# Nanobody variants against the heme-degrading monooxygenase HmoA

Target, HmoA from Parvularcula (possibly a single domain): MTKHAAFYHWKVKSGREEEFEAAWAKVTEDGKSRCGSLGATLSRCDDGTYAAYALWPDKESREKCWLGDQSQTEEAKALVDCTEEKLSEVLMDVKTDMMG

Starting nanobody, numbered sequentially along the chain: QVQLQESGGGLVQTGGSLRLSCKASGRDVSTYHFAWSRQAPGKQREFVASIRWDGSRTYYSGSVKGRFTVSRDNAKETVYLQMNDLKPEDSAVYYCAAFSESDKRSPLGLFVYWGRGTQVTVSS

Here is the predicted structure of the unmutated complex.
């Protein structure tokens, strides 16, 4: 099976960066434990925006996580509330993985 | 960028059926994934069913699988939840929710637009 990845780029509301980072981490941990996500990295860009790269075992597992048994946790609400704008989202099939 | 309004709730006997509707309005409604969730008093809101933007995939919680069917009619901008063989434990406020990967307000695959809910009460 081909691993699947998602790239995200966001503008976070001014002054809510720490709250965003904490909420993102909890939502990401939920995706790992509940849905089989292979994990993700969150980075603050030089211009103050945020980006993440998330890895999944396959396209279906990612889709099922978000479309299926998604709980409405306080962390998910917080993540939405801290986000000013999603600047981009790019879904990708992993072709070559040289992490390691 | 979408607004959601549920309808079709009511009082029904155990074993009965109801069909809920969620009317969506806004831009690019056909690009949105939709879900139904429910919340009983004193309990956390729980996932019930969802449908992909193009209707190609549906997902159900284990407690409703085989009894409930989610569907969508893009021409009417409406999502439905057909609920059969209802049980008292299905009593809850039912909410419609939506997200789209292209929507600026949906930071991950999180449902960000929510309706006000419609009450379903199943009597013994």
């Amino acid at each position: 099976m081909t691993k699947h990845a998602a790239f995200y780029h966001w503008k976070v509301k001014s002054g809510r960066e720490e709250e965003f980072e904490a909420a993102w981490a909890k939502v990401t941990e939920d995706g790992k434990s509940r849905c089989g996500s292979l994990g993700a990295t969150l980075s603050r860009c030089d211009d103050g925006t945020y980006a993440a790269y998330a890895l999944w075992p396959d396209k279906e597992s990612r889709e099922k996580c978000w479309l299926g048994d998604q709980s409405q946790t306080e962390e998910a609400k917080a993540l939405v509330d801290c986000t000013e704008e999603k600047l981009s989202e790019v879904l990708m099939d992993v072709k070559t993985d040289m992490m390691g | 960028q979408v607004q959601l309004q549920e309808s079709g709730g009511g009082l029904v006997q155990t074993g009965g059926s109801l069909r809920l509707s969620c009317k969506a309005s806004g831009r690019d409604v056909s690009t949105y994934h939709f879900a139904w969730s429910r919340q009983a008093p004193g309990k956390q809101r729980e996932f019930v069913a969802s449908i992909r933007w193009d209707g190609s995939r549906t997902y159900y919680s284990g407690s409703v699988k085989g009894r409930f069917t989610v569907s969508r009619d893009n021409a009417k901008e409406t999502v439905y939840l057909q609920m059969n063989d209802l049980k008292p434990e299905d009593s809850a406020v039912y909410y419609c929710a939506a997200f789209s990967e292209s929507d600026k307000r949906s930071p991950l695959g999180l449902f960000v637009y929510w309706g006000r809910g419609t009450q379903v009460t199943v009597s013994s």

All structures and changes in binding described here were computed, not measured.

## The CDR3 loop

L110P was predicted to bind far worse than the starting design, the first template. Leu110 in the binder's CDR3 had packed against the target's Trp66, Ala76, Leu79 and Val80, whereas proline made no lasting contact and the pose shifted. Proline probably could not fill this hydrophobic site and may also have distorted the loop.

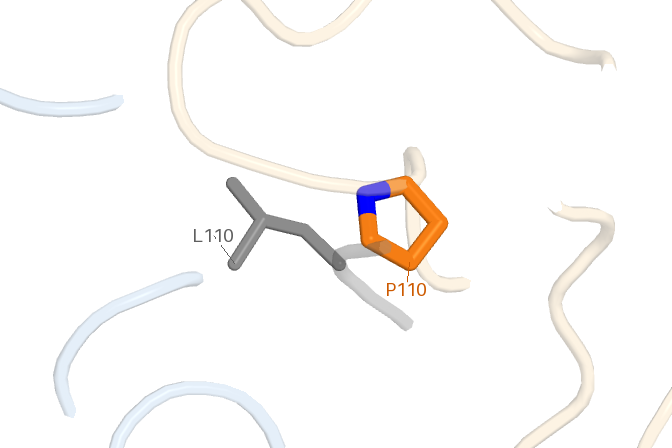
L110P with the old binder overlaid on the new pose, the old side chain gray, the new orange, and no target residue (blue in the close-ups) near enough to draw. These views use one predicted model apiece and draw its polar contacts as dashes; the discussion ignores those that don't recur across predictions.

R105N left predicted binding about the same. Arginine and asparagine both merely grazed the target's Val80, so the charge at this CDR3 position seemed to matter little.

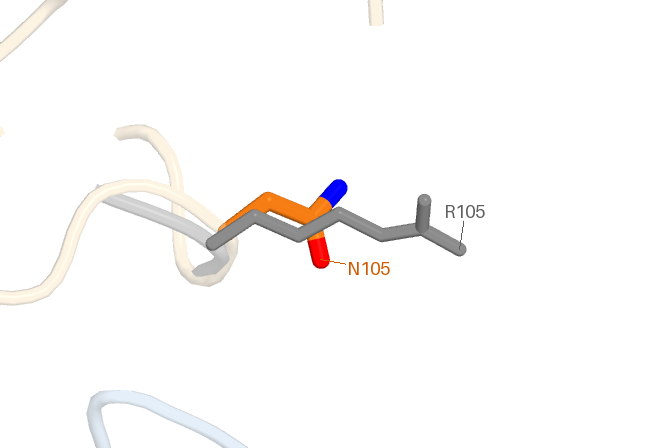
R105N, with no target residue near enough to draw.

The calculation disfavored P107L. The binder's Pro107 had packed on the target's Trp10, Leu79, Val80 and Thr83, with a backbone hydrogen bond to Trp10. Leucine kept only Val80 and Thr83, perhaps because it was too long to settle in the same place.

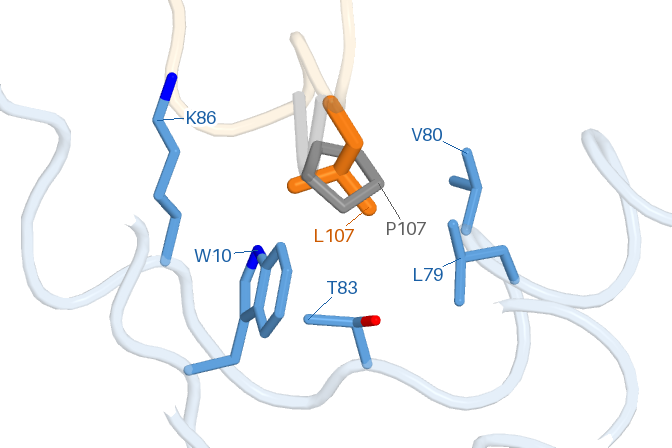
P107L beside the target's Trp10, Leu79, Val80 and Thr83.

A variant combining E101D and S106R was predicted to bind worse. Shortening the binder's Glu101 removed its backbone hydrogen bond to the target's Lys86 and its packing on Glu89. Arg106 kept serine's backbone bond to Lys86 but brought a positive charge close to that lysine. Either mutation could have been responsible.

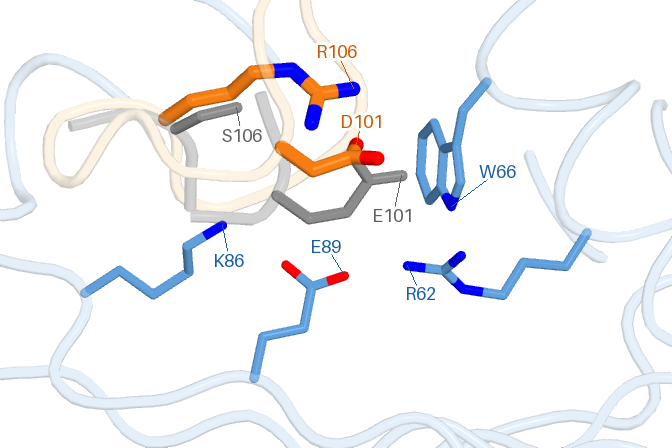
E101D and S106R near the target's Arg62, Lys86 and Glu89.

K104R with P107S made little difference to predicted binding. The binder's Arg104 reproduced lysine's salt bridge to the target's Glu85 and its backbone pairing with Lys86. Ser107 gave up proline's packing but hydrogen-bonded to the target's Trp10, which may have compensated.

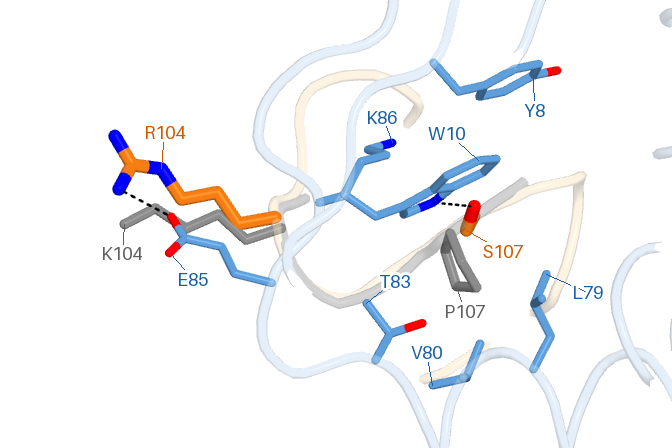
P107S and K104R with the target's Trp10, Val80, Glu85 and Lys86.

R57Y with P107V was predicted to bind better, and this variant became the template. In CDR2, Tyr57 traded arginine's salt bridge to the target's Glu63 for packing on Lys64 and Leu67, contacts that the binder's Tyr59 lost. Val107 retained proline's packing on the target's Trp10, Leu79, Val80 and Thr83, though not the backbone bond. Compact valine appeared to fit where leucine had not, but the gain could not be assigned to either mutation alone.

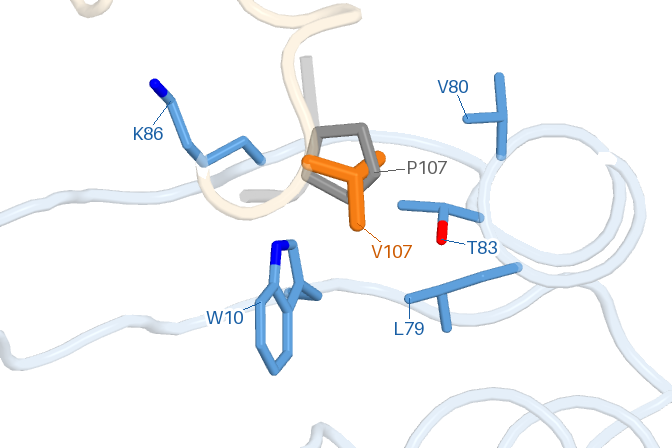
P107V among the target's Trp10, Leu79, Val80 and Thr83.

## The polar stretch beside the target's Lys86

K104E was disfavored by the calculation. The binder's backbone still paired with the target's Lys86, but the salt bridge and packing with Glu85 disappeared. An acid probably made a poor neighbor for that glutamate, which lysine and arginine had both complemented.

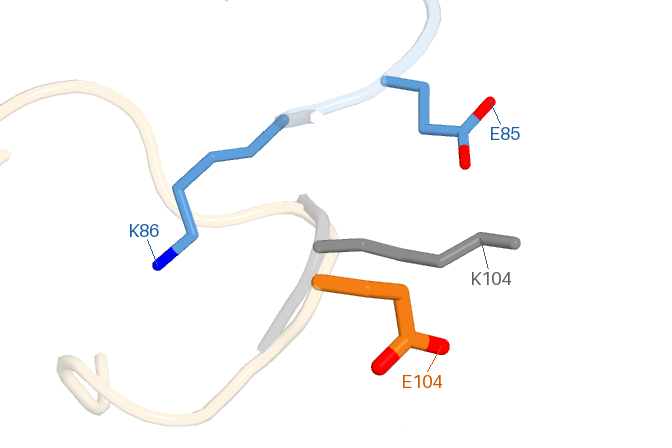
K104E next to the target's Glu85 and Lys86.

Predicted binding also worsened with S106K. Serine had only brushed the target, while lysine packed on its Lys86 and formed a salt bridge with Glu89. However, the new charge lay near the target's Arg62, and the binder's Val107 lost its packing on Trp10. As with arginine, a long cation may have been hard to accommodate among the target's basic residues.

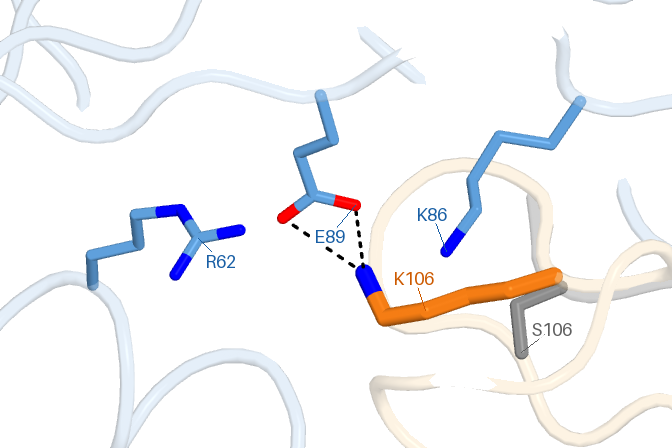
S106K among the target's Arg62, Lys86 and Glu89.

The S102V variant was predicted to bind about as well as the template. Neither serine nor valine did more than skim the target's Lys86, leaving little to gain or lose.

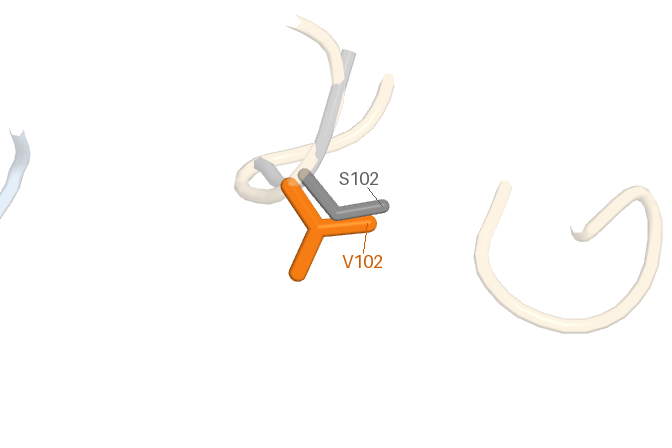
S102V, with no target residue within drawing range.

## Around the target's Trp66 and Leu67

G109S was predicted to bind far worse. The binder's Gly109 had made a backbone hydrogen bond to the target's Gln70, and serine instead packed against Trp66. The loop may have needed glycine's lack of a side chain, or the backbone angles it allows.

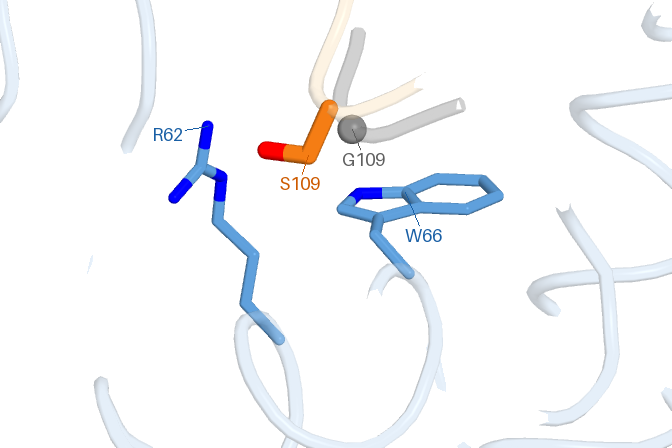
G109S near the target's Arg62 and Trp66.

The calculation favored F99S, which was carried into the template. Phe99, at the base of CDR3, had packed on the target's Leu67, and serine made no persistent contact. The binder's Phe47 and Ser50 gained packing on Leu67, and Phe47 also reached Gln72. Removing the ring plausibly let the target settle closer to these residues, even though the binder's Lys104 lost its salt bridge and Gly109 its hydrogen bond.

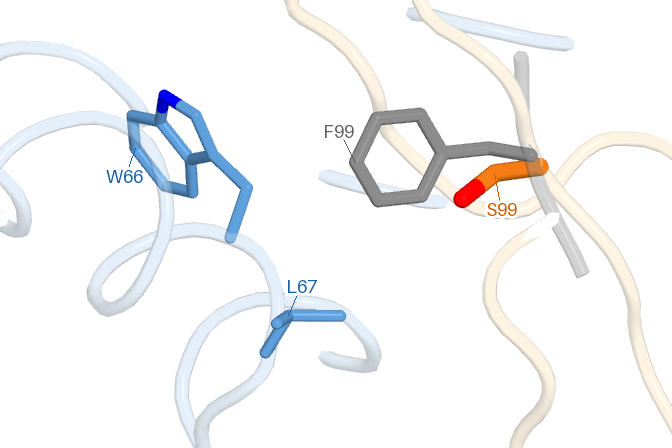
F99S with the target's Trp66 and Leu67.

Together, R52S and K104P were strongly disfavored. The binder's Arg52 in CDR2 had formed a salt bridge with the target's Glu63, whereas serine only grazed Leu67. Pro104 preserved the backbone pairing with the target's Lys86. The lost salt bridge was a plausible cause, but proline could also have strained CDR3.

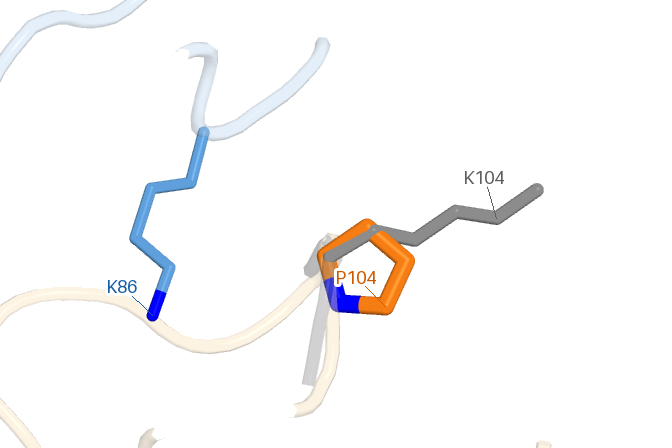
K104P beside the target's Lys86.

With L110H, predicted binding was far worse. Histidine kept the binder leucine's contacts with the target's Ser71 and Val80 but lost Trp66 and Ala76. A flat, polar ring probably suited this largely hydrophobic site poorly.

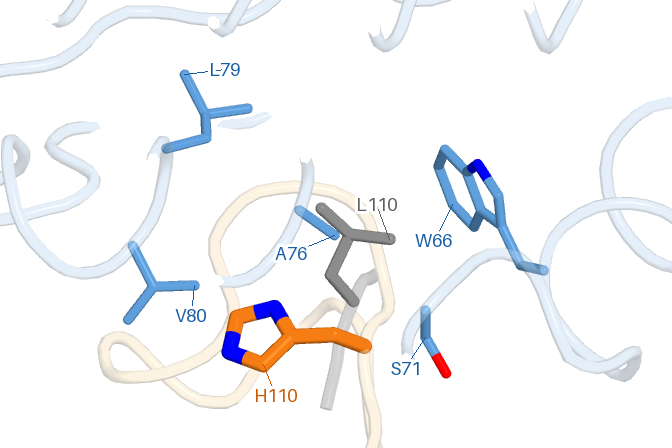
L110H among the target's Trp66, Ser71, Ala76, Leu79 and Val80.

A variant carrying Y59F and L108N was predicted to bind worse. Without its hydroxyl, binder residue 59 lost a hydrogen bond to the target's Asp69 and moved its packing from Gly68 and Asp69 to Lys64 and Leu67. Asn108 still touched the target's Tyr8 and Trp66 but lost leucine's contacts with Trp10 and Leu79. An amide seemed ill matched to that nonpolar cluster, although the two effects were not separated.

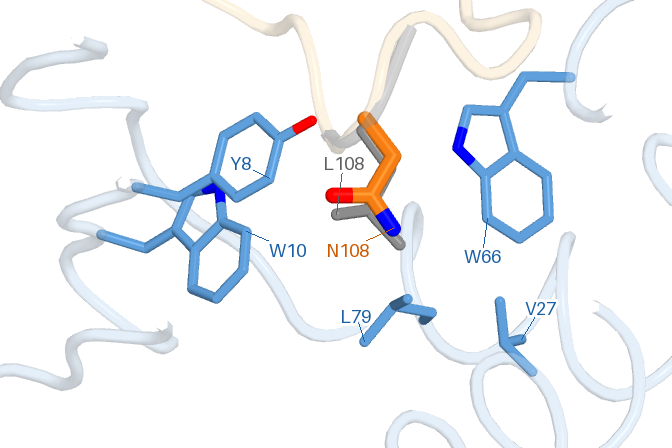
L108N facing the target's Tyr8, Trp10, Trp66 and Leu79.

S102E with G109T was heavily disfavored by the calculation. The binder's Glu102, like serine, hardly touched the target's Lys86. Thr109 packed on the target's Trp66, which glycine had only brushed, while the binder's Phe47 and Ser50 lost their packing on Leu67. The resemblance to G109S pointed to crowding at position 109, without clearing S102E.

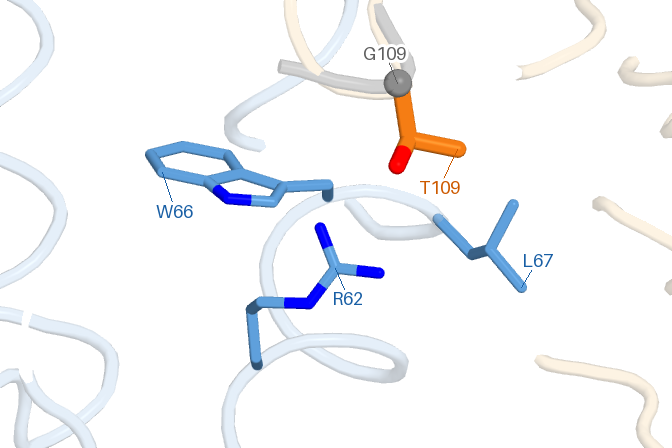
G109T near the target's Arg62, Trp66 and Leu67.

## Acidic and aromatic positions in the binder's loops

D103E was predicted to bind far worse. Both acids made only glancing contact with the target's Lys86. Nearby, the binder's Ser106 lost its packing on Lys86 and Lys104 regained packing on Glu85, but these shifts did not explain so large an effect.

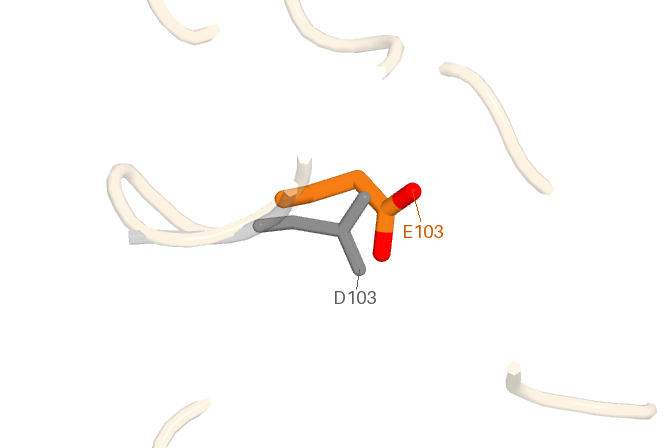
D103E, with no target residue close enough to show.

Pairing Y57L with F111H also gave far worse predicted binding. The binder's Leu57 lost tyrosine's packing on the target's Lys64 and Leu67. In CDR3, His111 hydrogen-bonded to the target's Ser71 but lost phenylalanine's contact with Leu67. Both mutations thus withdrew packing from the same leucine, a likely shared cause.

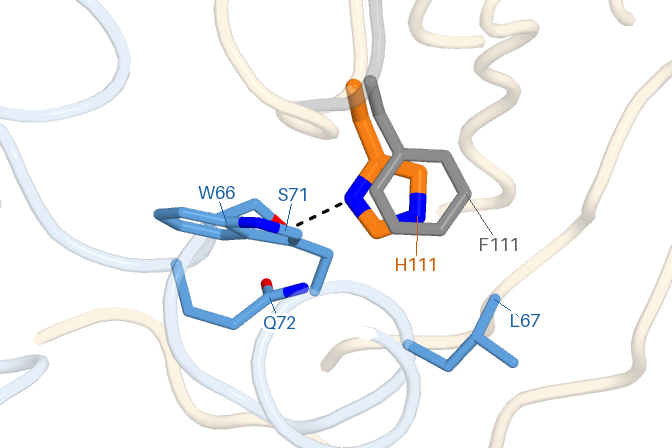
F111H with the target's Trp66, Leu67, Ser71 and Gln72.

The calculation disfavored Y57R combined with E101D. Back at binder position 57, arginine lost the packing on the target's Lys64 and Leu67 without recovering its original salt bridge. Asp101 kept the backbone bond to the target's Lys86 but lost glutamate's salt bridge to Arg62, perhaps for lack of reach. Neither mutation was tested alone.

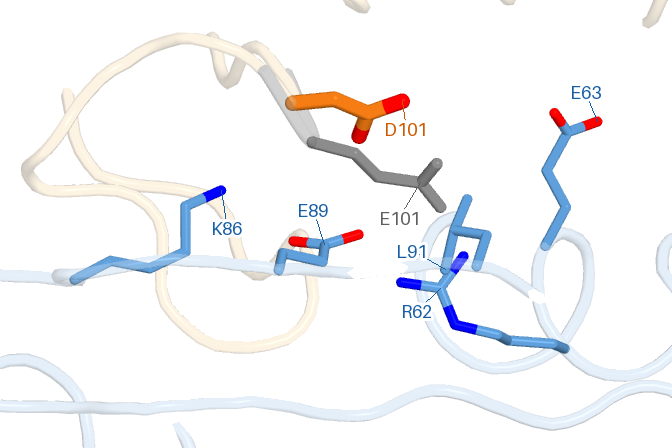
E101D near the target's Arg62, Glu63, Lys86 and Glu89.

F111Y was predicted to bind far worse. The binder's ring left the target's Leu67 and Ser71 for Gln70, and the binder's Phe47 and Ser50 lost their packing on Leu67 too. The added hydroxyl probably did not fit where phenylalanine had sat.

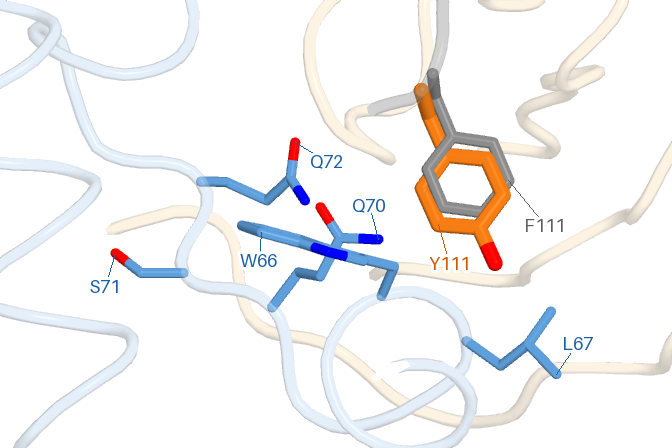
F111Y with the target's Leu67, Gln70, Ser71 and Gln72.

## The whole interface

The best design carried R57Y, F99S and P107V. It was predicted to bind better than the start, with a confidently modelled interface.

Final sequence: QVQLQESGGGLVQTGGSLRLSCKASGRDVSTYHFAWSRQAPGKQREFVASIRWDGSYTYYSGSVKGRFTVSRDNAKETVYLQMNDLKPEDSAVYYCAASSESDKRSVLGLFVYWGRGTQVTVSS

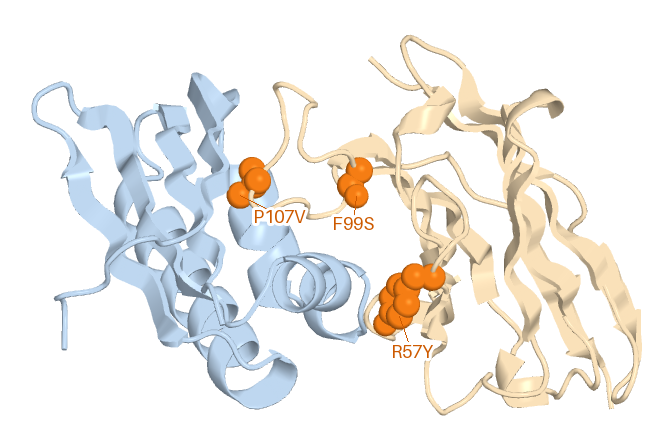
The final complex, with the target pale blue, the binder pale orange and the mutated side chains as orange spheres.

The predictions favored nonpolar CDR3 side chains against the target's Tyr8, Trp10, Trp66, Leu79 and Val80: compact valine at binder position 107 and leucine at 108 and 110, with glycine kept at 109. Around the target's Leu67, they favored the binder's Phe47, Tyr57 and Phe111, with a small residue at 99 apparently making room.

The favored design also kept the binder's Arg52 against the target's Glu63, Tyr59 against Asp69 and Glu101 against Arg62, plus backbone pairing between Lys104 and the target's Lys86. Support for positions 52, 57, 59, 101, 107 and 108 rested wholly or partly on paired mutations.

On the binder, the calculation disfavored proline or histidine at 110, a side chain at 109, polar rings at 111, leucine at 107, long cations at 106, an acid at 104 and lengthening Asp103. Positions 102 and 105 tolerated the single mutations tried, with no predicted gain.